Mutations in a minibinder designed against CheD

The target is the probable chemoreceptor glutamine deamidase CheD from Phycisphaerae.

Target sequence: MLSTSRNITVQVSDARVSRDPDSVLVTYSLGSCIAATFYDPAIRIGGMIHYQLPSSTMDPARAAREPLMFADTGMKLLLDHMVSAGADRRRIIAKLAGGAAMDNGPKGFEIGNRNFLAARKLLWQFGIMIKGQEVGGNVPRNMYLTIADGTVTIKANGIEKTI

Starting binder sequence: MEEFGDLMEKFLLLLIKKNGGSPELAKKVRKGLSGDPSVAKEIKKEFSEELFKEAANEMPEELWKKFKEYFGDDSKEEVGEKLYRMVESQAQ

Here is the predicted structure of the unmutated complex.
Amino acid sequence: MLSTSRNITVQVSDARVSRDPDSVLVTYSLGSCIAATFYDPAIRIGGMIHYQLPSSTMDPARAAREPLMFADTGMKLLLDHMVSAGADRRRIIAKLAGGAAMDNGPKGFEIGNRNFLAARKLLWQFGIMIKGQEVGGNVPRNMYLTIADGTVTIKANGIEKTI
Amino acid sequence: MEEFGDLMEKFLLLLIKKNGGSPELAKKVRKGLSGDPSVAKEIKKEFSEELFKEAANEMPEELWKKFKEYFGDDSKEEVGEKLYRMVESQAQ
Repeated sequence: MLSTSRNITVQVSDARVSRDPDSVLVTYSLGSCIAATFYDPAIRIGGMIHYQLPSSTMDPARAAREPLMFADTGMKLLLDHMVSAGADRRRIIAKLAGGAAMDNGPKGFEIGNRNFLAARKLLWQFGIMIKGQEVGGNVPRNMYLTIADGTVTIKANGIEKTI
Repeated sequence: MEEFGDLMEKFLLLLIKKNGGSPELAKKVRKGLSGDPSVAKEIKKEFSEELFKEAANEMPEELWKKFKEYFGDDSKEEVGEKLYRMVESQAQ
């Protein structure tokens, strides 16, 4: 009997953790948003978050209701969930995608880059290495984390790349 | 438990002091990495992996005990290598 993978969609402002070796965590249409994967390769537990904004301080009331919308509150929750599921934070690796420049107007504000820099700062504070990234640019991306082996694939403009 | 970034800051300050690094670089390290790779790039440029390993072998026992909670049974040299790789990761 052939085994088929099962996609688990991570929505915007959402995070998921999986131990199922037949599953793939997938998120779509990463514009200025960042998706981050966490993966413990020793026990093959993976997680993914798709967050929109770099800091809960931008809207504390919203962050209280929707902590996964923000890098700081959301990535901490994803990390805690990974550890509760049995991951060892010392083994977790991270990969990042998104942070594109989707607003080409005359305004000088660039949320995509801010989202990326927030992830870098947080992961440094957590002691988690970034082992791959596909960030910036001006195109939307889809991100896939295969739980069986931790492979992360990015699809953008009909091109597929493993990071 | 103390955050890993705090332990790393203490280590980097020792590395800088041991190897004659500038007071300005030490000031940047005390502010922490901002998520901008510039501080990590400067550290990687100024200090080789071998200097990280040497600093790890010579770090104060109290700092070593905290890193051991993080790295388990790794030797001081292996920890030094891993700390170098973490800076390298942030320099990208």

All structures and binding outcomes described here are predicted by computation, and none is measured.

The first design carries M8F, in helix 1 of the binder. Its predicted effect on binding, judged against the starting sequence, is a reduction. Both methionine and phenylalanine rest against target W124, so the ring gains no new partner, and binder R85 loses its contact with target M129. A flexible methionine may fit this space more easily than a rigid ring. The starting sequence remains the working design.

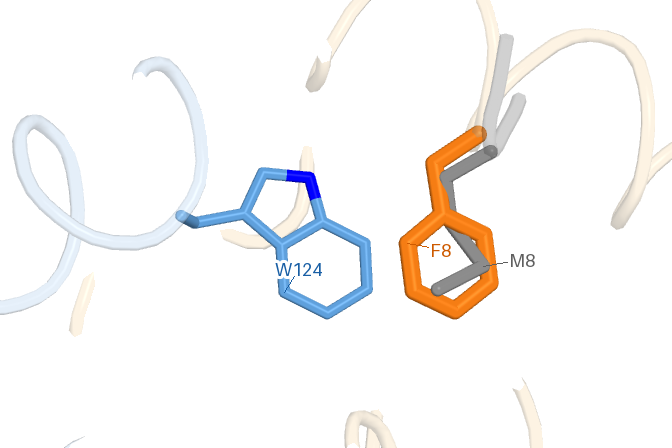
M8F beside target W124, with the old side chain in gray, the new one in orange and the target in blue. Here and below, any dashes link polar atoms that lie close in one sampled model; the description keeps to bonds found in a majority of the models.

When introduced into a loop of the binder, G35Y is predicted to improve binding greatly. Glycine offers only a backbone hydrogen bond to target R120. Tyrosine keeps that bond and lays its side chain against R120, K121 and W124 on a target helix. An aromatic ring suits both the indole of tryptophan and the long hydrocarbon stems of arginine and lysine, and covering this patch probably explains the gain. Nearby, binder Q90 adds contact with target R120, while binder L33 loses contact with target W124. G35Y enters the working design.

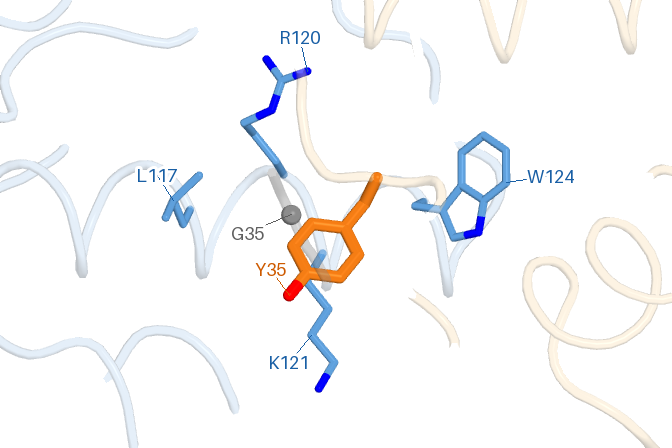
G35Y with target L117, R120, K121 and W124.

For the variant combining S34A in the same loop with K82F in helix 6, predicted binding improves. Binder residue 34 lies against target W124 as either serine or alanine. Binder K82 only grazes target M129, whereas F82 settles against it, a favorable kind of pairing between a ring and a nonpolar, sulfur-containing side chain. Elsewhere, binder F4 gains contact with target F126, and the backbone of binder F71 forms a hydrogen bond to target R90. Binder Y70 gains contact with target R89 but loses a hydrogen bond to the backbone of target G127. K82F makes the more visible change, but neither mutation is tested alone, so the credit cannot be divided. Both are carried forward.

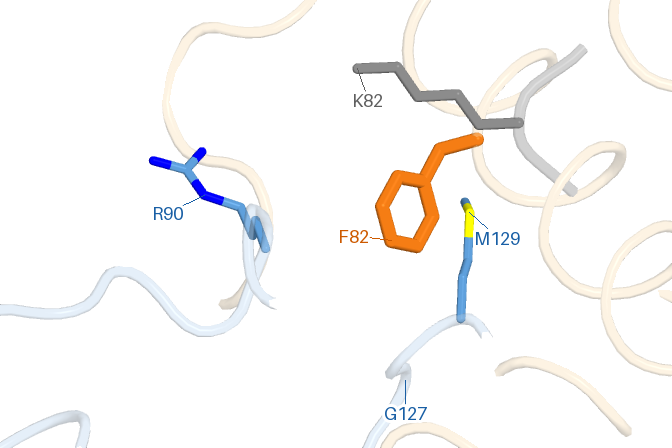
K82F with target R90, G127 and M129.

The design pairing Y70Q in helix 5 with Q90Y in helix 6 is expected to bind better than the working design. Binder Y70 lies against target R89 and R90 and hydrogen bonds to the backbone of target F126; glutamine replaces these contacts with a hydrogen bond to R89. Binder Q90 touches target W124 and hydrogen bonds to target R120 through both its side chain and its backbone. Tyrosine keeps the backbone bond and fits among target R120, L123, W124 and I130. It also hydrogen bonds to the backbone of target W124 and I128, presumably through its hydroxyl. The site thus appears to suit a ring with a polar tip, although the gain belongs to the pair. Binder S89 loses its packing against target I130. Both mutations join the working design.

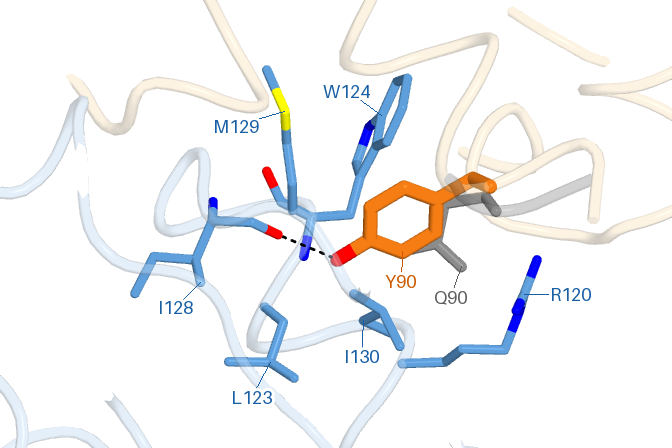
Q90Y with target R120, L123, W124, I128, M129 and I130.

The modelled effect of Y90I on binding, relative to the working design, is a reduction. Isoleucine retains the backbone hydrogen bond to target R120 and still touches R120 and W124. However, it does not reach target L123 or I130, and its side chain cannot make tyrosine's hydrogen bonds to the target backbone. Binder Y35 also loses its backbone bond to R120. Nonpolar character alone seems insufficient here, and Y90 is retained.

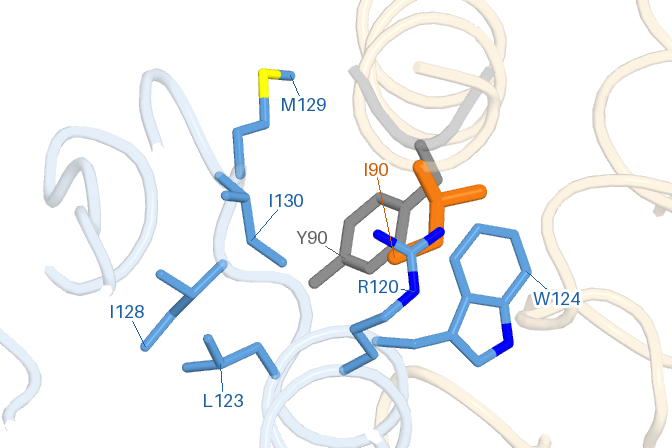
Y90I with target R120, L123, W124, I128, M129 and I130.

Placed at the same binder position, Y90W is predicted to impair binding severely. Tryptophan touches more of the target, adding I128 and M129 to R120, L123, W124 and I130, but it makes none of the hydrogen bonds of Y90. Binder Y35 loses both its bond to target R120 and its packing there, and binder M86 loses contact with target I128. The larger ring probably disturbs its neighbors while leaving the target backbone without a polar partner. Of the residues tried here, tyrosine appears to match both the space and its hydrogen-bonding groups best, and it stays.

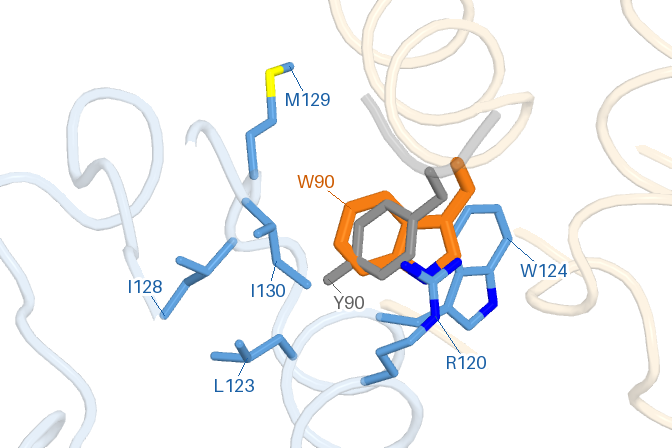
Y90W with target R120, L123, W124, I128, M129 and I130.

For the variant with G5P in helix 1 and Q70G in helix 5, computed binding deteriorates. Binder G5 forms a backbone-to-backbone hydrogen bond with target Q125. Proline, which has no amide hydrogen to donate, merely rests against Q125, and neighboring binder F4 loses its own backbone bond to Q125 and its contact with target F126. Binder G70 gives up the hydrogen bond to target R89 and only brushes target R90. Disrupted backbone pairing is a plausible cause, but glycine can also destabilize a helix, and the two effects are not separated. Neither mutation is kept.

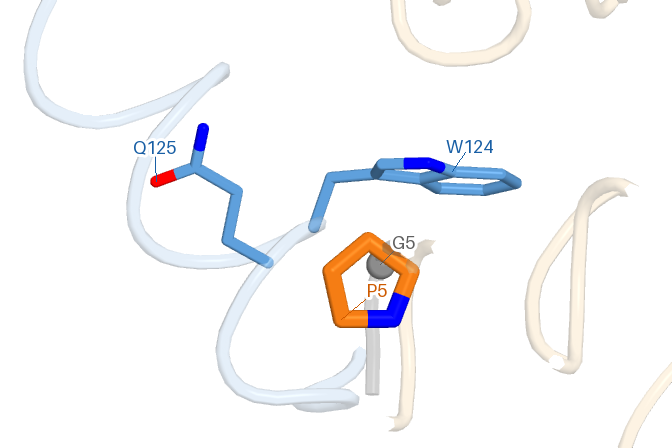
G5P with target W124 and Q125.

The M86F design, altered in helix 6, is expected to bind about as well as the working design. Methionine and phenylalanine contact the same target residues, W124, G127, I128 and M129, which suggests that either large nonpolar side chain can cover this surface. Binder Y90 gains a hydrogen bond to the backbone of target L123, while binder F4 loses contact with target F126 and binder Q70 loses its bond to target R89. With no net advantage, M86 remains.

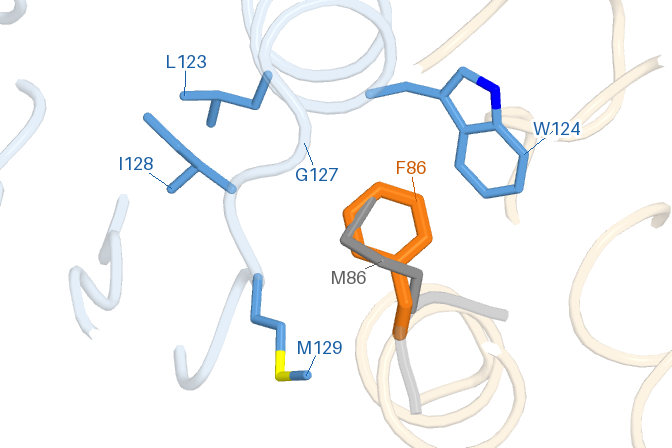
M86F with target L123, W124, G127, I128 and M129.

The combined effect of P37R in helix 3 and R85K in helix 6 on predicted binding is neutral. Binder P37 sits against target R120, whereas arginine, which shares that residue's positive charge, makes only marginal contact. Binder K85 lies against target M129 as R85 does, probably because both offer a long hydrocarbon stem. The proline contact appears dispensable in this pairing, and the working design is unchanged.

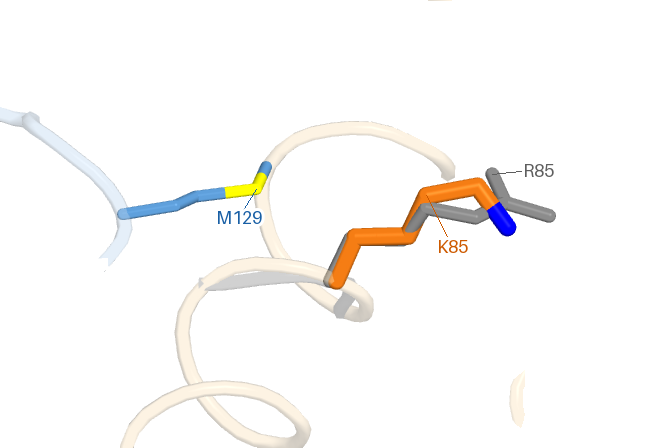
R85K with target M129.

When introduced into a binder loop, D74Q has essentially no effect on modelled binding. Aspartate forms a salt bridge with target R90, while the uncharged glutamine has no persistent contact with the target. The hydrogen bonds from binder Q70 to target R89 and from the binder F71 backbone to target R90 also disappear. These polar contacts seem to contribute little, perhaps because water competes effectively for such groups. D74 is retained.

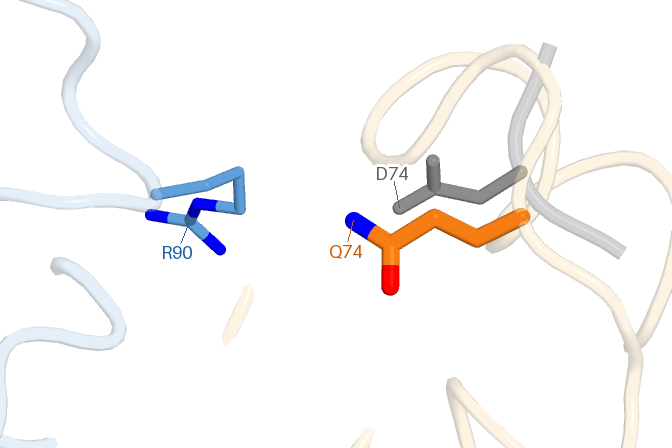
D74Q with target R90.

For the variant carrying Y35S and Q70Y, predicted binding deteriorates sharply. Serine at binder position 35 loses every contact that tyrosine makes with target R120, K121 and W124, and only skims target P106. The restored binder Y70 finds no stable partner in place of the glutamine's bond to target R89. The binder also docks differently, losing the F4 contact with target F126, the G5 backbone bond with target Q125 and the F71 packing against target R90. Given the earlier gain from G35Y alone, removal of that ring is a likely cause, though Q70Y may contribute. Both mutations are discarded.

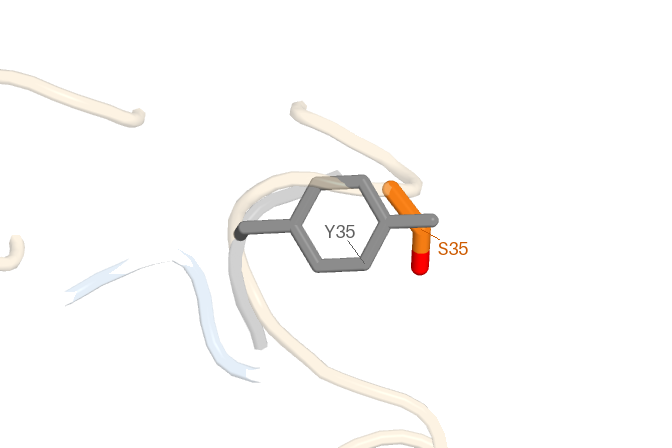
Y35S, with the previous binder superimposed on the new binding position and no target residue near enough to be drawn.

The design combining F4E in helix 1 with Y35H is expected to bind far worse than the working design. Binder F4 covers target F126 and G127 and shares a backbone hydrogen bond with target Q125. Glutamate makes only faint contact with these residues and target R89, and its charge is a poor match for the nonpolar surface. Binder H35 keeps the backbone bond to target R120 and the contacts with K121 and W124, but the smaller ring no longer lies against R120. The bond from binder Q70 to target R89 is also lost. Either mutation could account for much of the decline, and neither is adopted.

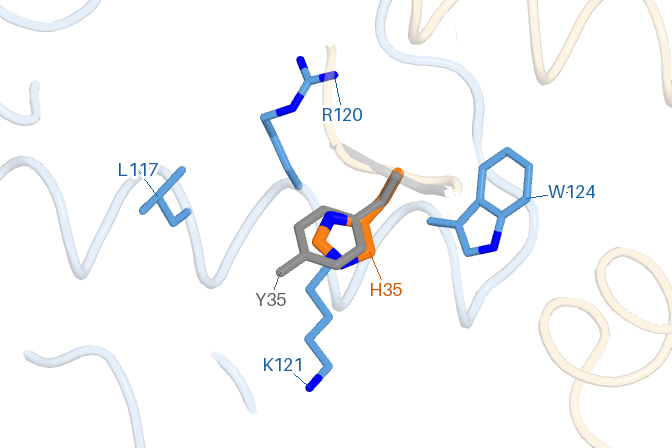
Y35H with target L117, R120, K121 and W124.

The computed effect of Y35W together with V87L, in helix 6, is neutral. Binder W35 preserves the backbone bond to target R120 and the contacts with K121 and W124, and trades packing against R120 for packing against target L117. Binder L87 reaches target W124, which valine scarcely meets. Binder Y90 gains a bond to the backbone of target L123, while binder F4 loses contact with target F126. Position 35 thus seems to accept another large aromatic residue, at least alongside L87. The added contacts bring no evident benefit, so the working design stands.

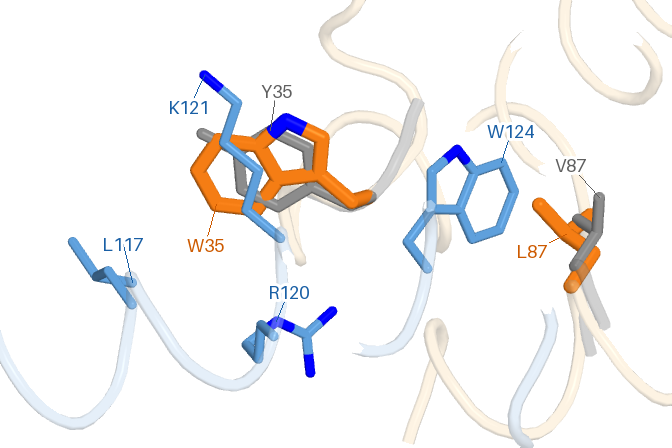
Y35W and V87L with target L117, R120, K121 and W124.

Introduced together, P37L in helix 3 and S89V in helix 6 leave predicted binding about the same. Leucine at binder position 37 largely gives up the proline's contact with target R120, again suggesting that this contact is minor. Binder V89 still touches target M129 but lacks the hydroxyl with which serine bonds to the backbone of target I130. Binder Y90 also loses contact with target L123. The contacts do not explain why these losses are tolerated. Neither mutation is carried forward.

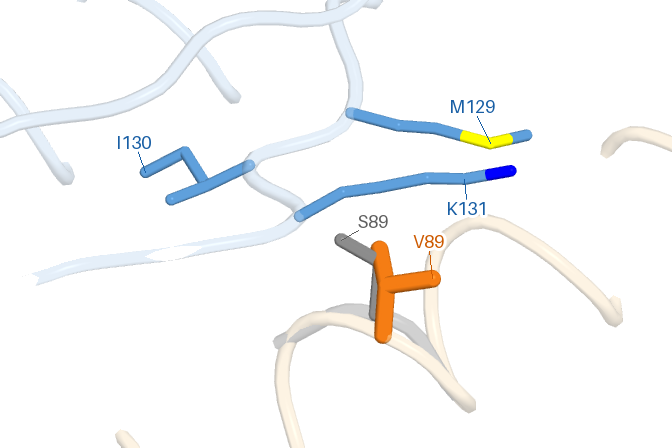
S89V with target M129, I130 and K131.

For the variant with D6E in helix 1 and F82M in helix 6, modelled binding weakens. Binder D6 has only slight contact with target Q125, and glutamate has none that persists. Binder F82 rests against target R90 and M129, whereas methionine only grazes M129, much like the original lysine. Binder F4 loses contact with target F126 and binder Q70 loses its bond to target R89, while binder Y90 gains a bond to the backbone of target L123. The same three side effects accompany the neutral M86F mutation, which points toward loss of the ring at position 82, although D6E is not excluded. Both mutations are rejected.

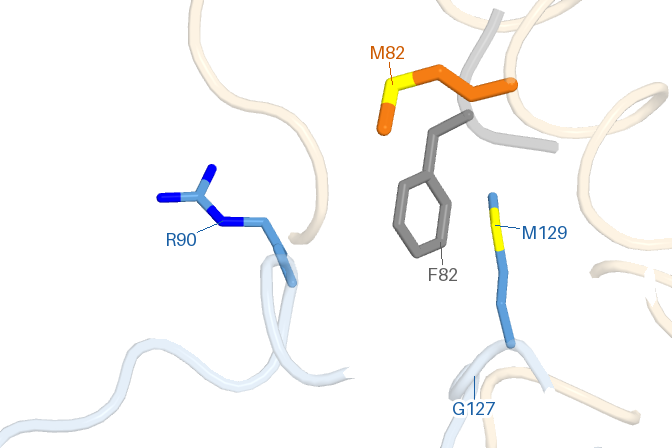
F82M with target R90, G127 and M129.

The best design overall carries S34A, G35Y, Y70Q, K82F and Q90Y. It is predicted to bind far better than the starting sequence, and its interface is modelled with confidence.

Final binder sequence: MEEFGDLMEKFLLLLIKKNGGSPELAKKVRKGLAYDPSVAKEIKKEFSEELFKEAANEMPEELWKKFKEQFGDDSKEEVGEFLYRMVESYAQ

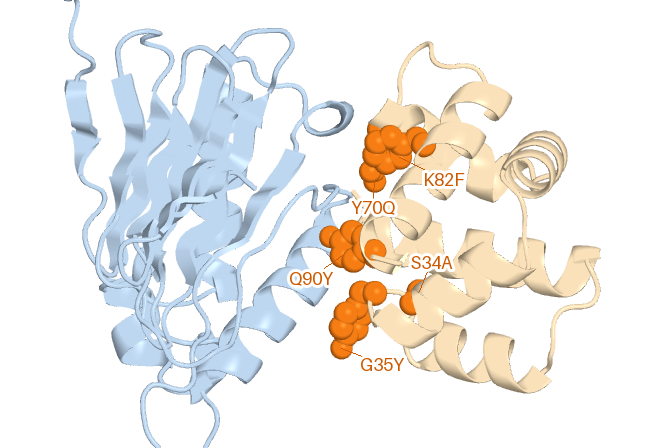
The final complex, with the target in pale blue, the binder in pale orange and the side chains that differ from the start as orange spheres.

The predictions favor a binder that covers the target helix around R120, K121 and W124 and the following loop from G127 to I130. The clearest preferences are at binder positions 35 and 90. Position 35 favors a large aromatic side chain, with tyrosine best supported and tryptophan tolerated alongside L87. Position 90 favors tyrosine, whose ring lies among target R120, L123, W124 and I130 while its hydroxyl can reach the target backbone. Methionine is preferred to phenylalanine at binder position 8, and either serves at position 86. Evidence from paired mutations also supports phenylalanine at position 82 against target R90 and M129, phenylalanine at position 4 against target F126 and G127, and a backbone at positions 4 and 5 that can hydrogen bond with target Q125.

Binder positions 37, 74, 85 and 89 tolerate the substitutions tried, and the polar contacts with target R89 and R90 appear to matter little. The predictions argue against isoleucine or tryptophan at binder position 90 and, less certainly, against smaller polar residues at 35, a charge at 4, proline at 5 and flexible side chains at 82. Overall they favor aromatic rings sized to their sites, with hydrogen bonds to the target backbone preserved around them, over added bulk alone.